Designing a minibinder against a TetR family regulator

The target is a TetR family transcriptional regulator from Eubacteriales.

Target sequence: MVEIFTKEKFLEEGKKEFLVKGYKETSLRQICKNLGLTLGAFYGYFSGKEDLFDAIVSKSAKELFDFYTRCHKDYMEQDPKAQFDHIGDISSTELQTMVDYMYRYYDEFKLVFCRSSGTKYEFYLEQFIVIEVAATRQFLDLMEANGFMTAEIDDQLSHNLASMLFKGLIEIFEHDMPYEQAAKYVHKLGLFYTAGWMKLFEG

Starting binder sequence: SGEKERKKKRAEKKIKKFLKETDGDKELLEKGFKEAVKLLLESKSREELMEMLNKYAEKVYEKYSDKLSEDDIEKLDGIFFVNLV

Here is the predicted structure of the unmutated complex.
Amino acid sequence: MVEIFTKEKFLEEGKKEFLVKGYKETSLRQICKNLGLTLGAFYGYFSGKEDLFDAIVSKSAKELFDFYTRCHKDYMEQDPKAQFDHIGDISSTELQTMVDYMYRYYDEFKLVFCRSSGTKYEFYLEQFIVIEVAATRQFLDLMEANGFMTAEIDDQLSHNLASMLFKGLIEIFEHDMPYEQAAKYVHKLGLFYTAGWMKLFEG
Amino acid sequence: SGEKERKKKRAEKKIKKFLKETDGDKELLEKGFKEAVKLLLESKSREELMEMLNKYAEKVYEKYSDKLSEDDIEKLDGIFFVNLV
Repeated sequence: MVEIFTKEKFLEEGKKEFLVKGYKETSLRQICKNLGLTLGAFYGYFSGKEDLFDAIVSKSAKELFDFYTRCHKDYMEQDPKAQFDHIGDISSTELQTMVDYMYRYYDEFKLVFCRSSGTKYEFYLEQFIVIEVAATRQFLDLMEANGFMTAEIDDQLSHNLASMLFKGLIEIFEHDMPYEQAAKYVHKLGLFYTAGWMKLFEG
Repeated sequence: SGEKERKKKRAEKKIKKFLKETDGDKELLEKGFKEAVKLLLESKSREELMEMLNKYAEKVYEKYSDKLSEDDIEKLDGIFFVNLV
């Protein structure tokens, strides 16, 4: 029981320090000092500073990424006609679900998107961009193969547009937007992205 | 004992890798590692080793914080506690 509370103290104090200073500038010695605990006690729970950061964010980060991947998988499993008829539907429901989830775990996503330089999470956003680009390429190839449309979109442009979307999305954390403001912001961002793609599809 | 020699060998692999990667004072870092190995060998229990290493880590920080980066000291601490304890 005492050990459970001690690990939780390290997680809580670590999260607080990482949020303020970022990963690179946070000191394990300062965390221990703030808690009145030793380095030996810390290493009883974690193998280092990155292990502590990972322990704080990994579950939430994995769940959001898995949700996003599953959204694309479910969309691509529809027959080609359904995919064509429902272009853009993902932005009205799935983006809002992502915002709701991220605001339930706000500190964790602030850490991942804004405070993670020096960890494996520094490139977390790029994982979403890569999935979006791959899904877009697969979709375009399928539409052409089935005669629904042909658009000359190279992967460089697709990557730039996906990057603009996701970098725009994380501004909700850079500016600490209240939930209601963030939900409206992300909705409009999704509308803009979808409308831009619809226009590009017209050639 | 066999266990202490195994811990020493594991830590030696980690310190070698760290010394190749750091821009810090390699001679000082290696000296710090060798002293920690002495503490492992002298200790009579895991608890005594932990107490000895906690005190040693504080002395290293107090004495060498102007000669070693905080990152290098933290990496050295990790090698001690993860591999020797």

All structures and outcomes here are computed predictions, and none has been tested in the laboratory.

1. What happens when the starting binder takes E58F and E74K? The pair is predicted to diminish binding greatly. Originally, binder Glu58 forms a salt bridge with target Arg29, while binder Glu74 rests against target Leu28 and hydrogen-bonds to its backbone. The new design cannot be placed reliably on the target. Losing two negative charges and adding a positive one near an arginine is a plausible cause. The starting binder remains the best design so far.

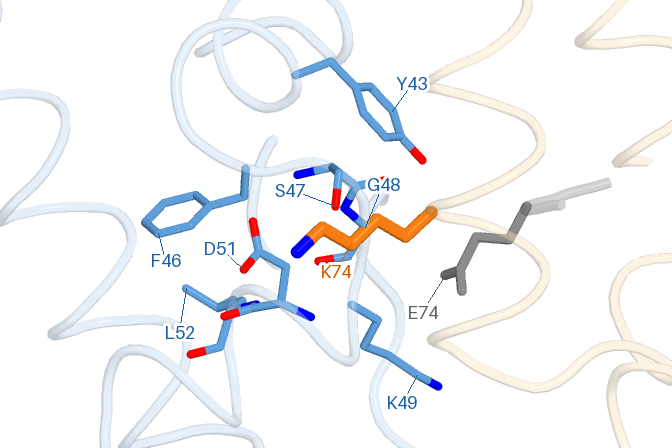
E74K, overlaid on the earlier pose near target Tyr43, Ser47 and Lys49, with the old side chain gray, the new one orange and target residues blue. Here and below, any dashes link polar atoms that lie close in one sampled model; only those that persist from model to model count as bonds in the text.

2. How do M50F and A57P, both in the binder's third helix, fare? Predicted binding falls sharply, and neither is kept. Binder Met50 had touched target Gly40, and the backbone of binder Ala57 had hydrogen-bonded to target Arg29, but now no dependable complex emerges. Proline may distort the helix, and a rigid phenylalanine may not fit where flexible methionine does.

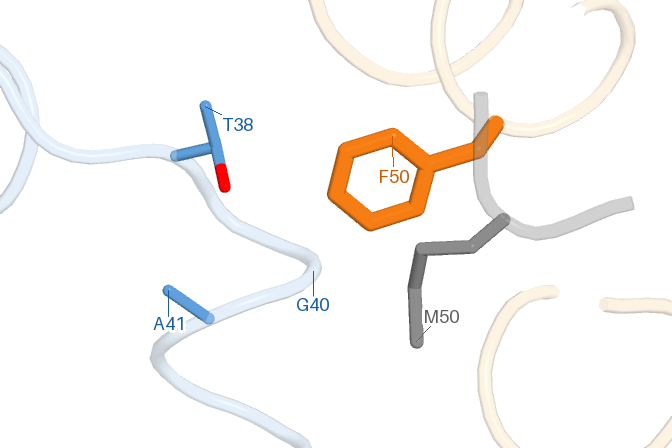
M50F beside target Thr38, Gly40 and Ala41.

3. What about M50L with N54T? These substitutions are predicted to diminish binding and are dropped. Binder Leu50 meets target Gly40, as methionine did. Binder Thr54 still touches target Thr38 but lacks the asparagine's hydrogen bond to the Gly40 backbone, perhaps because its hydroxyl does not reach as far.

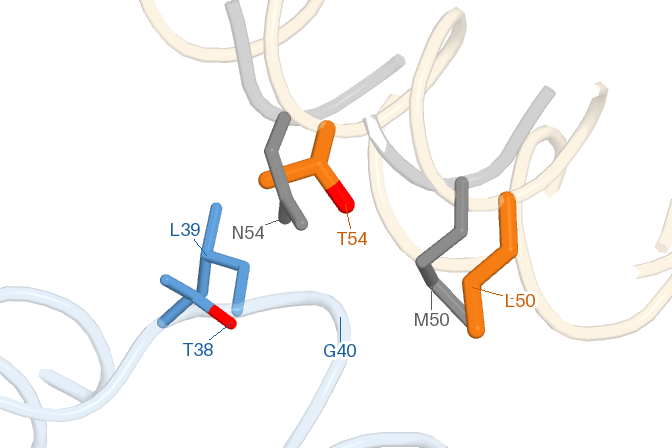
N54T and M50L with target Thr38, Leu39 and Gly40.

4. What do N54K and Y61V do together? They are predicted to diminish binding severely, so the starting binder stays. Binder Asn54 had engaged target Thr38 and Gly40, and binder Tyr61 had lain against target Arg29. The new design finds no convincing position. Lysine may be too long and wrongly charged for the first site, and valine offers less surface than an aromatic ring at the second.

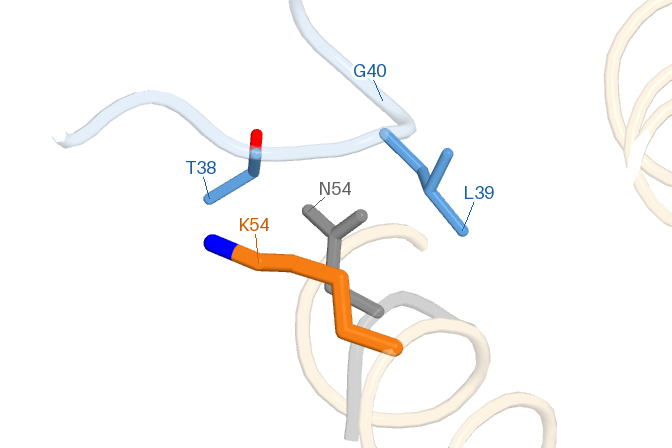
N54K, overlaid on the earlier pose, with target Thr38, Leu39 and Gly40.

5. Where does N54D with F80I lead? This pair is predicted to boost binding, and both substitutions enter the best design so far. Binder Asp54 keeps the contact with target Thr38 and the hydrogen bond to the target's Gly40 backbone, and adds a hydrogen bond to Thr38. These residues lie where a target helix begins, a setting that often suits a negative side chain. Binder position 80 has no steady contact before or after, so Asp54 is the likelier contributor, though the two are not tested apart.

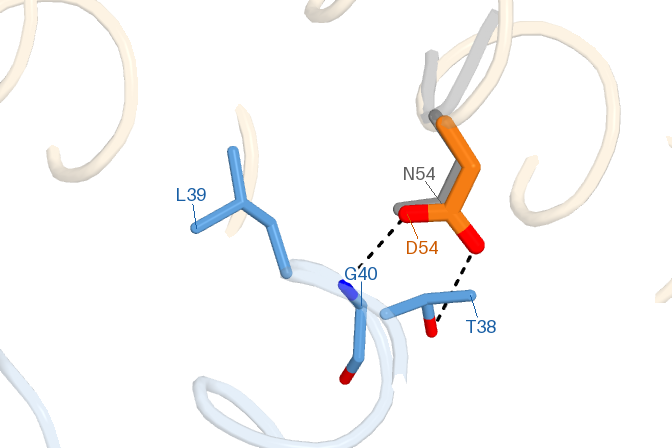
N54D beside target Thr38, Leu39 and Gly40.

6. How does that design respond to M50V and F81Y? They are predicted to boost binding, and both are carried forward. Binder Val50 touches target Gly40 just as methionine did, and binder Tyr81 covers the same target residues as phenylalanine: Leu39, Gly40 and Tyr43. Nearby, binder Asp77 trades a contact with target Tyr43 for one with Leu39. A subtle change of fit is possible, but the contacts do not clearly explain the gain.

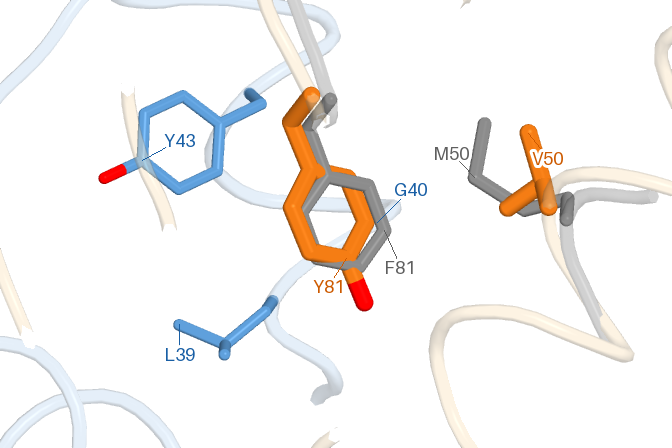
F81Y and M50V with target Leu39, Gly40 and Tyr43.

7. What follows from A57Y and V82K? Binding is predicted to diminish greatly, and the pair is discarded. Binder Tyr57 keeps the backbone hydrogen bond to target Arg29 and also leans against it. Binder Lys82 stays against target Ser47 and gains a hydrogen bond to its backbone, but gives up valine's contact with target Tyr43. Binder Asp77 also loses target Leu39. The added contacts apparently cannot make up for the lost packing.

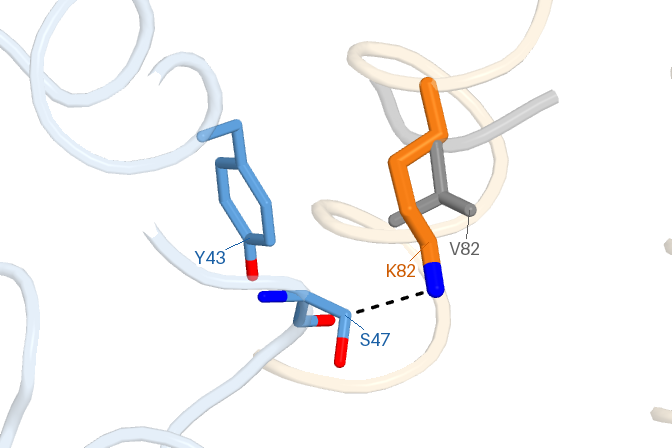
V82K beside target Tyr43 and Ser47.

8. How do I73V and E74P, in the binder's fourth helix, turn out? They are predicted to diminish binding sharply and are not retained. Binder Ile73 had rested on target Arg29, which valine only grazes. Binder Glu74 had contacted target Leu28 and formed a salt bridge with target Lys49, whereas proline merely brushes target Tyr43. Binder Val82 loses target Tyr43 and Ser47, although binder Glu58 gains a salt bridge to Arg29 and binder Val85 reaches Ser47. Proline may be shifting how the whole helix sits.

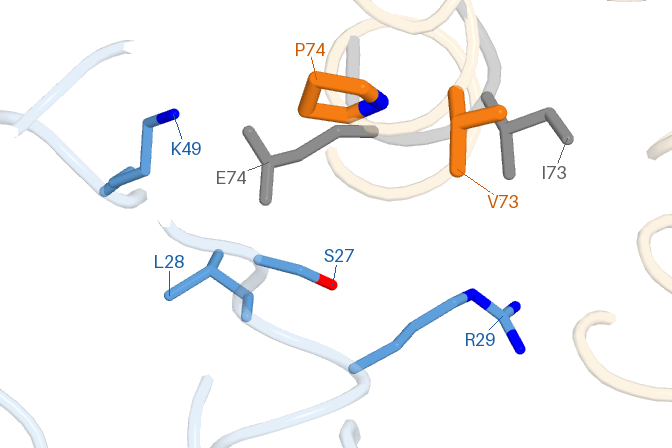
E74P and I73V with target Ser27, Leu28, Arg29 and Lys49.

9. What is the effect of V50Q with Y81F? The combination is predicted to diminish binding, so the binder keeps Val50 and Tyr81. Both new side chains touch the same target residues as the old ones, and the backbone of binder Gly78 even gains a hydrogen bond to target Tyr43. The contacts leave the loss unexplained, though polar glutamine may be less suited than valine to lying against target Gly40.

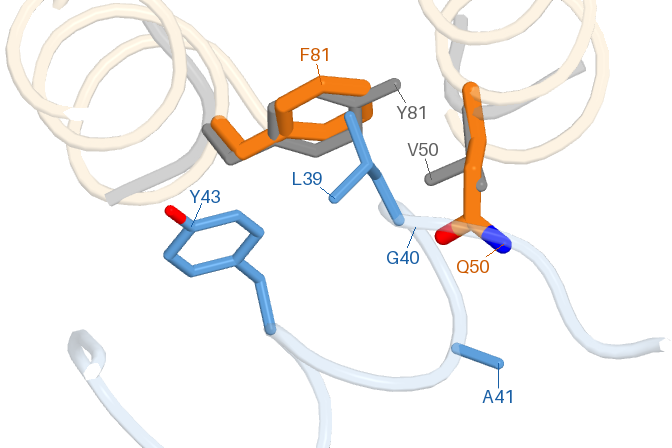
Y81F and V50Q with target Leu39, Gly40, Ala41 and Tyr43.

10. What if the binder takes A57P and D71P? Predicted binding drops steeply, and both are rejected. Binder Pro57 lacks alanine's backbone hydrogen bond to target Arg29 and hardly reaches it. Binder position 71 has no steady contact either way. Binder Glu74 loses target Leu28, while binder Glu70 gains a hydrogen bond to target Ser27. Proline lacks the amide hydrogen that helices rely on, so both contacting helices may be disturbed.

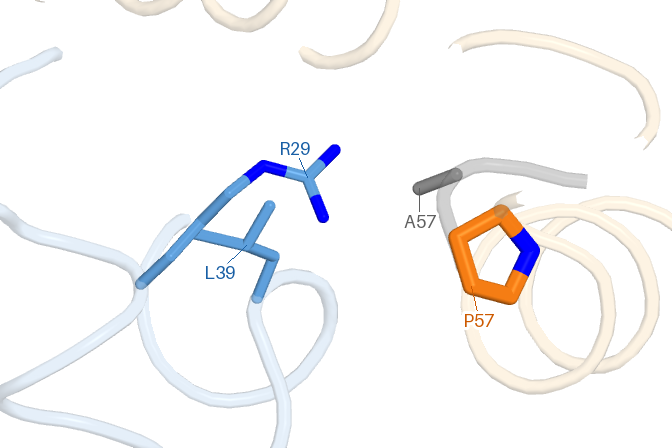
A57P beside target Arg29 and Leu39.

11. How does D71E with E74T compare? It is predicted to diminish binding greatly, and the best design so far stands. Binder position 71 still makes no lasting contact. Binder Thr74 loses the salt bridge to target Lys49 and only skims that residue, Leu28 and Tyr43. New hydrogen bonds from binder Glu70 to target Ser27 and from the binder's Gly78 backbone to target Tyr43 seem a poor exchange for glutamate's reach and charge.

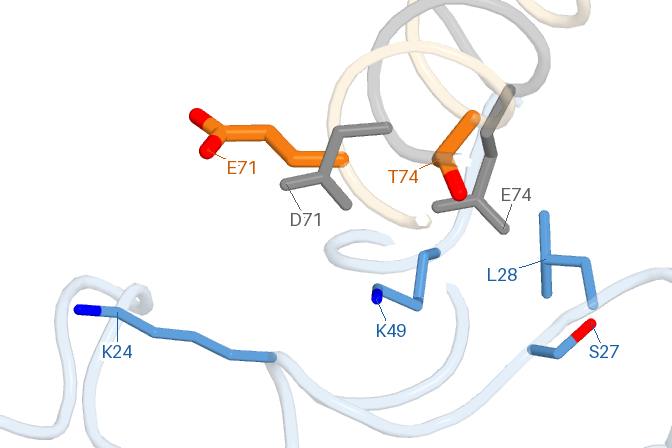
E74T and D71E with target Lys24, Ser27, Leu28 and Lys49.

12. What comes of K8I with Y81F? Predicted binding is about unchanged, and the pair is not adopted. Binder position 8, in the first helix, has no steady target contact with either side chain. Binder Phe81 covers target Leu39, Gly40 and Tyr43 as tyrosine does. This suggests that the hydroxyl matters little, and points tentatively to binder position 50 as the source of the differences in designs 6 and 9.

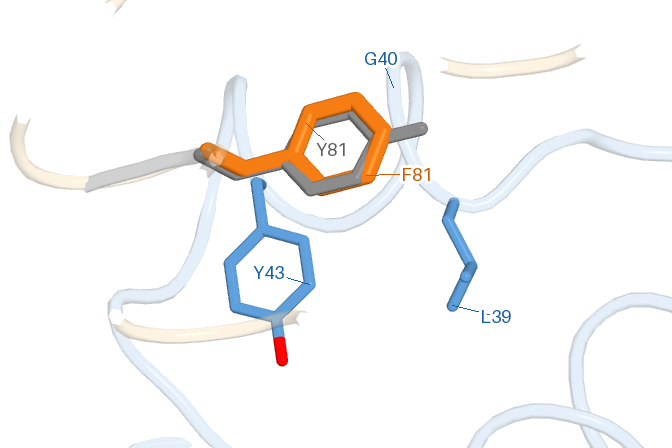
Y81F beside target Leu39, Gly40 and Tyr43.

13. What do D54N and E74D bring? They are predicted to diminish binding severely and are set aside. Binder Asn54 retains the hydrogen bonds to target Thr38 and Gly40, and binder Asp74 retains target Leu28 and the Lys49 salt bridge. Binder Glu70 and Gly78 add hydrogen bonds to target Ser27 and Tyr43, respectively. The contacts do not account for the drop. The missing charge at 54 or the shorter reach at 74 could weaken interactions that remain present.

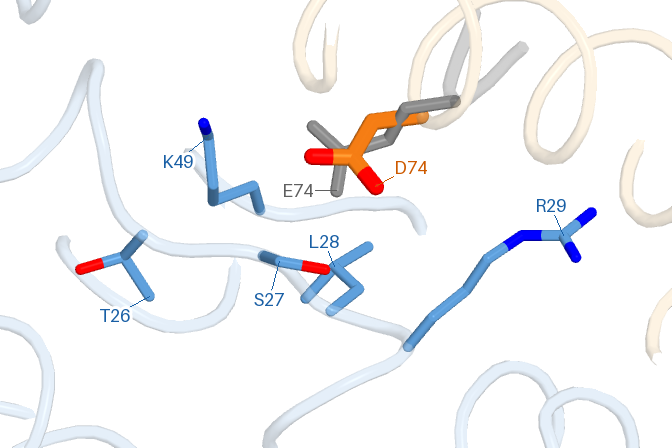
E74D with target Ser27, Leu28, Arg29 and Lys49.

14. How does the binder do with E74L and D77Y? Binding is predicted to diminish greatly, so neither stays. Binder Glu74 and Asp77 had formed salt bridges with target Lys49 and Arg29, while touching target Leu28 and Leu39. With the substitutions, no trustworthy bound arrangement appears. Leucine and tyrosine offer hydrophobic surface, but probably leave the target's positive charges without their partners.

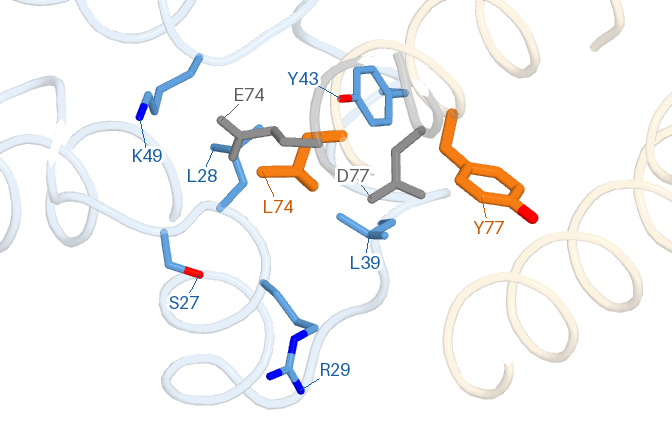
E74L and D77Y with target Leu28, Arg29, Leu39, Tyr43 and Lys49.

15. What results from D54F and G78F? The pair is predicted to diminish binding sharply and is dropped. Binder Asp54 had hydrogen-bonded to target Thr38 and Gly40, and binder Gly78 had just grazed target Tyr43. The new design's placement is too uncertain to assign contacts. A phenylalanine side chain cannot supply those hydrogen bonds, and a ring in place of glycine may crowd Tyr43.

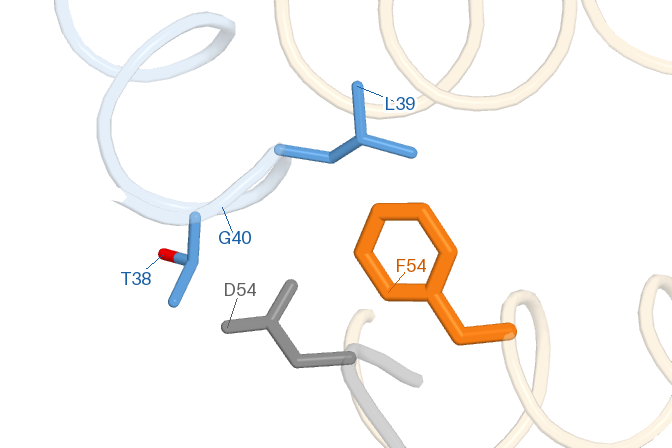
D54F, overlaid on the earlier pose, with target Thr38, Leu39 and Gly40.

16. Where does E74A with Y81F land? Predicted binding is greatly diminished, and the best design so far is unchanged. Binder Ala74 has no salt bridge to target Lys49 and scarcely meets target Leu28, while binder Phe81 keeps the ring's contacts. Binder Asp77 loses target Leu39, though binder Asp54 gains a hydrogen bond to that residue's backbone and binder Glu70 engages target Ser27. Since Y81F is tolerated in design 12, losing Glu74 is the probable cause.

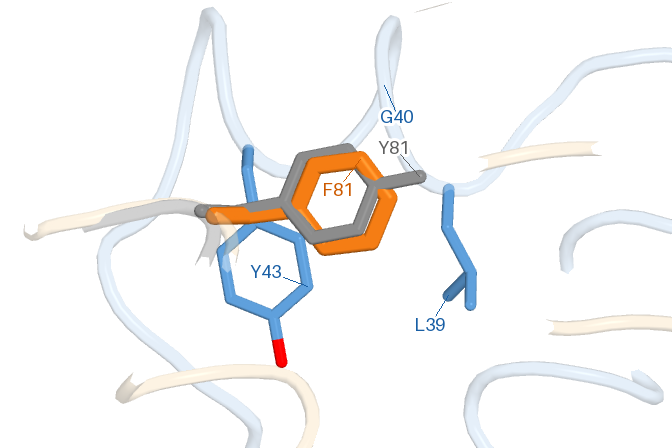
Y81F with target Leu39, Gly40 and Tyr43.

17. What happens with A57S and Y81F? Binding is predicted to stay about the same, and neither is carried forward. Binder Ser57 keeps the backbone hydrogen bond to target Arg29 and adds one from its side chain, and binder Glu58 gains a salt bridge to the same arginine. Binder Phe81 touches what tyrosine did. Extra polar contacts need not pay off, perhaps because they replace bonds to water.

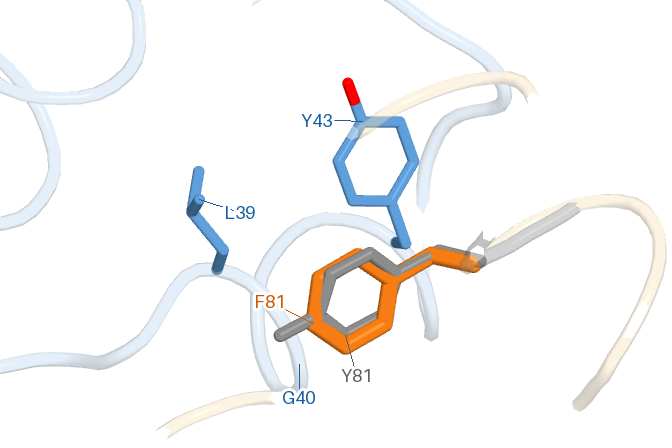
Y81F near target Leu39, Gly40 and Tyr43.

The best design overall is design 6, which carries M50V, N54D, F80I and F81Y. It is predicted to bind better than the starting binder, with a confidently modelled interface.

Final binder sequence: SGEKERKKKRAEKKIKKFLKETDGDKELLEKGFKEAVKLLLESKSREELVEMLDKYAEKVYEKYSDKLSEDDIEKLDGIIYVNLV

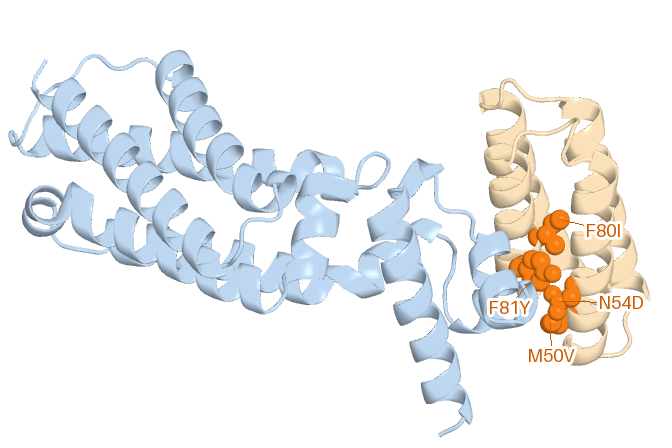
The whole final complex, with the target pale blue, the binder pale orange and the side chains that differ from the start as orange spheres.

The predictions favor a binder whose third and fourth helices present well-placed acidic side chains. Binder Asp54 hydrogen-bonds to target Thr38 and the Gly40 backbone. Binder Glu74 pairs with target Lys49 while lying against Leu28, and binder Asp77 pairs with target Arg29 while touching Leu39. Every design that replaces Glu74 is predicted to bind far less well, even with aspartate, although each also carries a second substitution.

Around these charges, the predictions favor close nonpolar contact. Binder position 81 suits an aromatic ring, tyrosine or phenylalanine, over target Leu39, Gly40 and Tyr43. Compact valines suit binder position 50, against target Gly40, and position 82, against target Tyr43 and Ser47. Binder Tyr61 and Ile73 lie against target Arg29, and a small residue at binder position 57, alanine or serine, preserves the backbone hydrogen bond to it.

The predictions disfavor designs that put proline in the contacting helices, remove or reverse the acidic charges, place lysine at binder position 82, or add bulky rings at binder positions 50, 54, 57 or 78. Because substitutions come in pairs, these warnings are inferences, but together they favor preserving the existing salt bridges and packing over adding hydrogen bonds around them.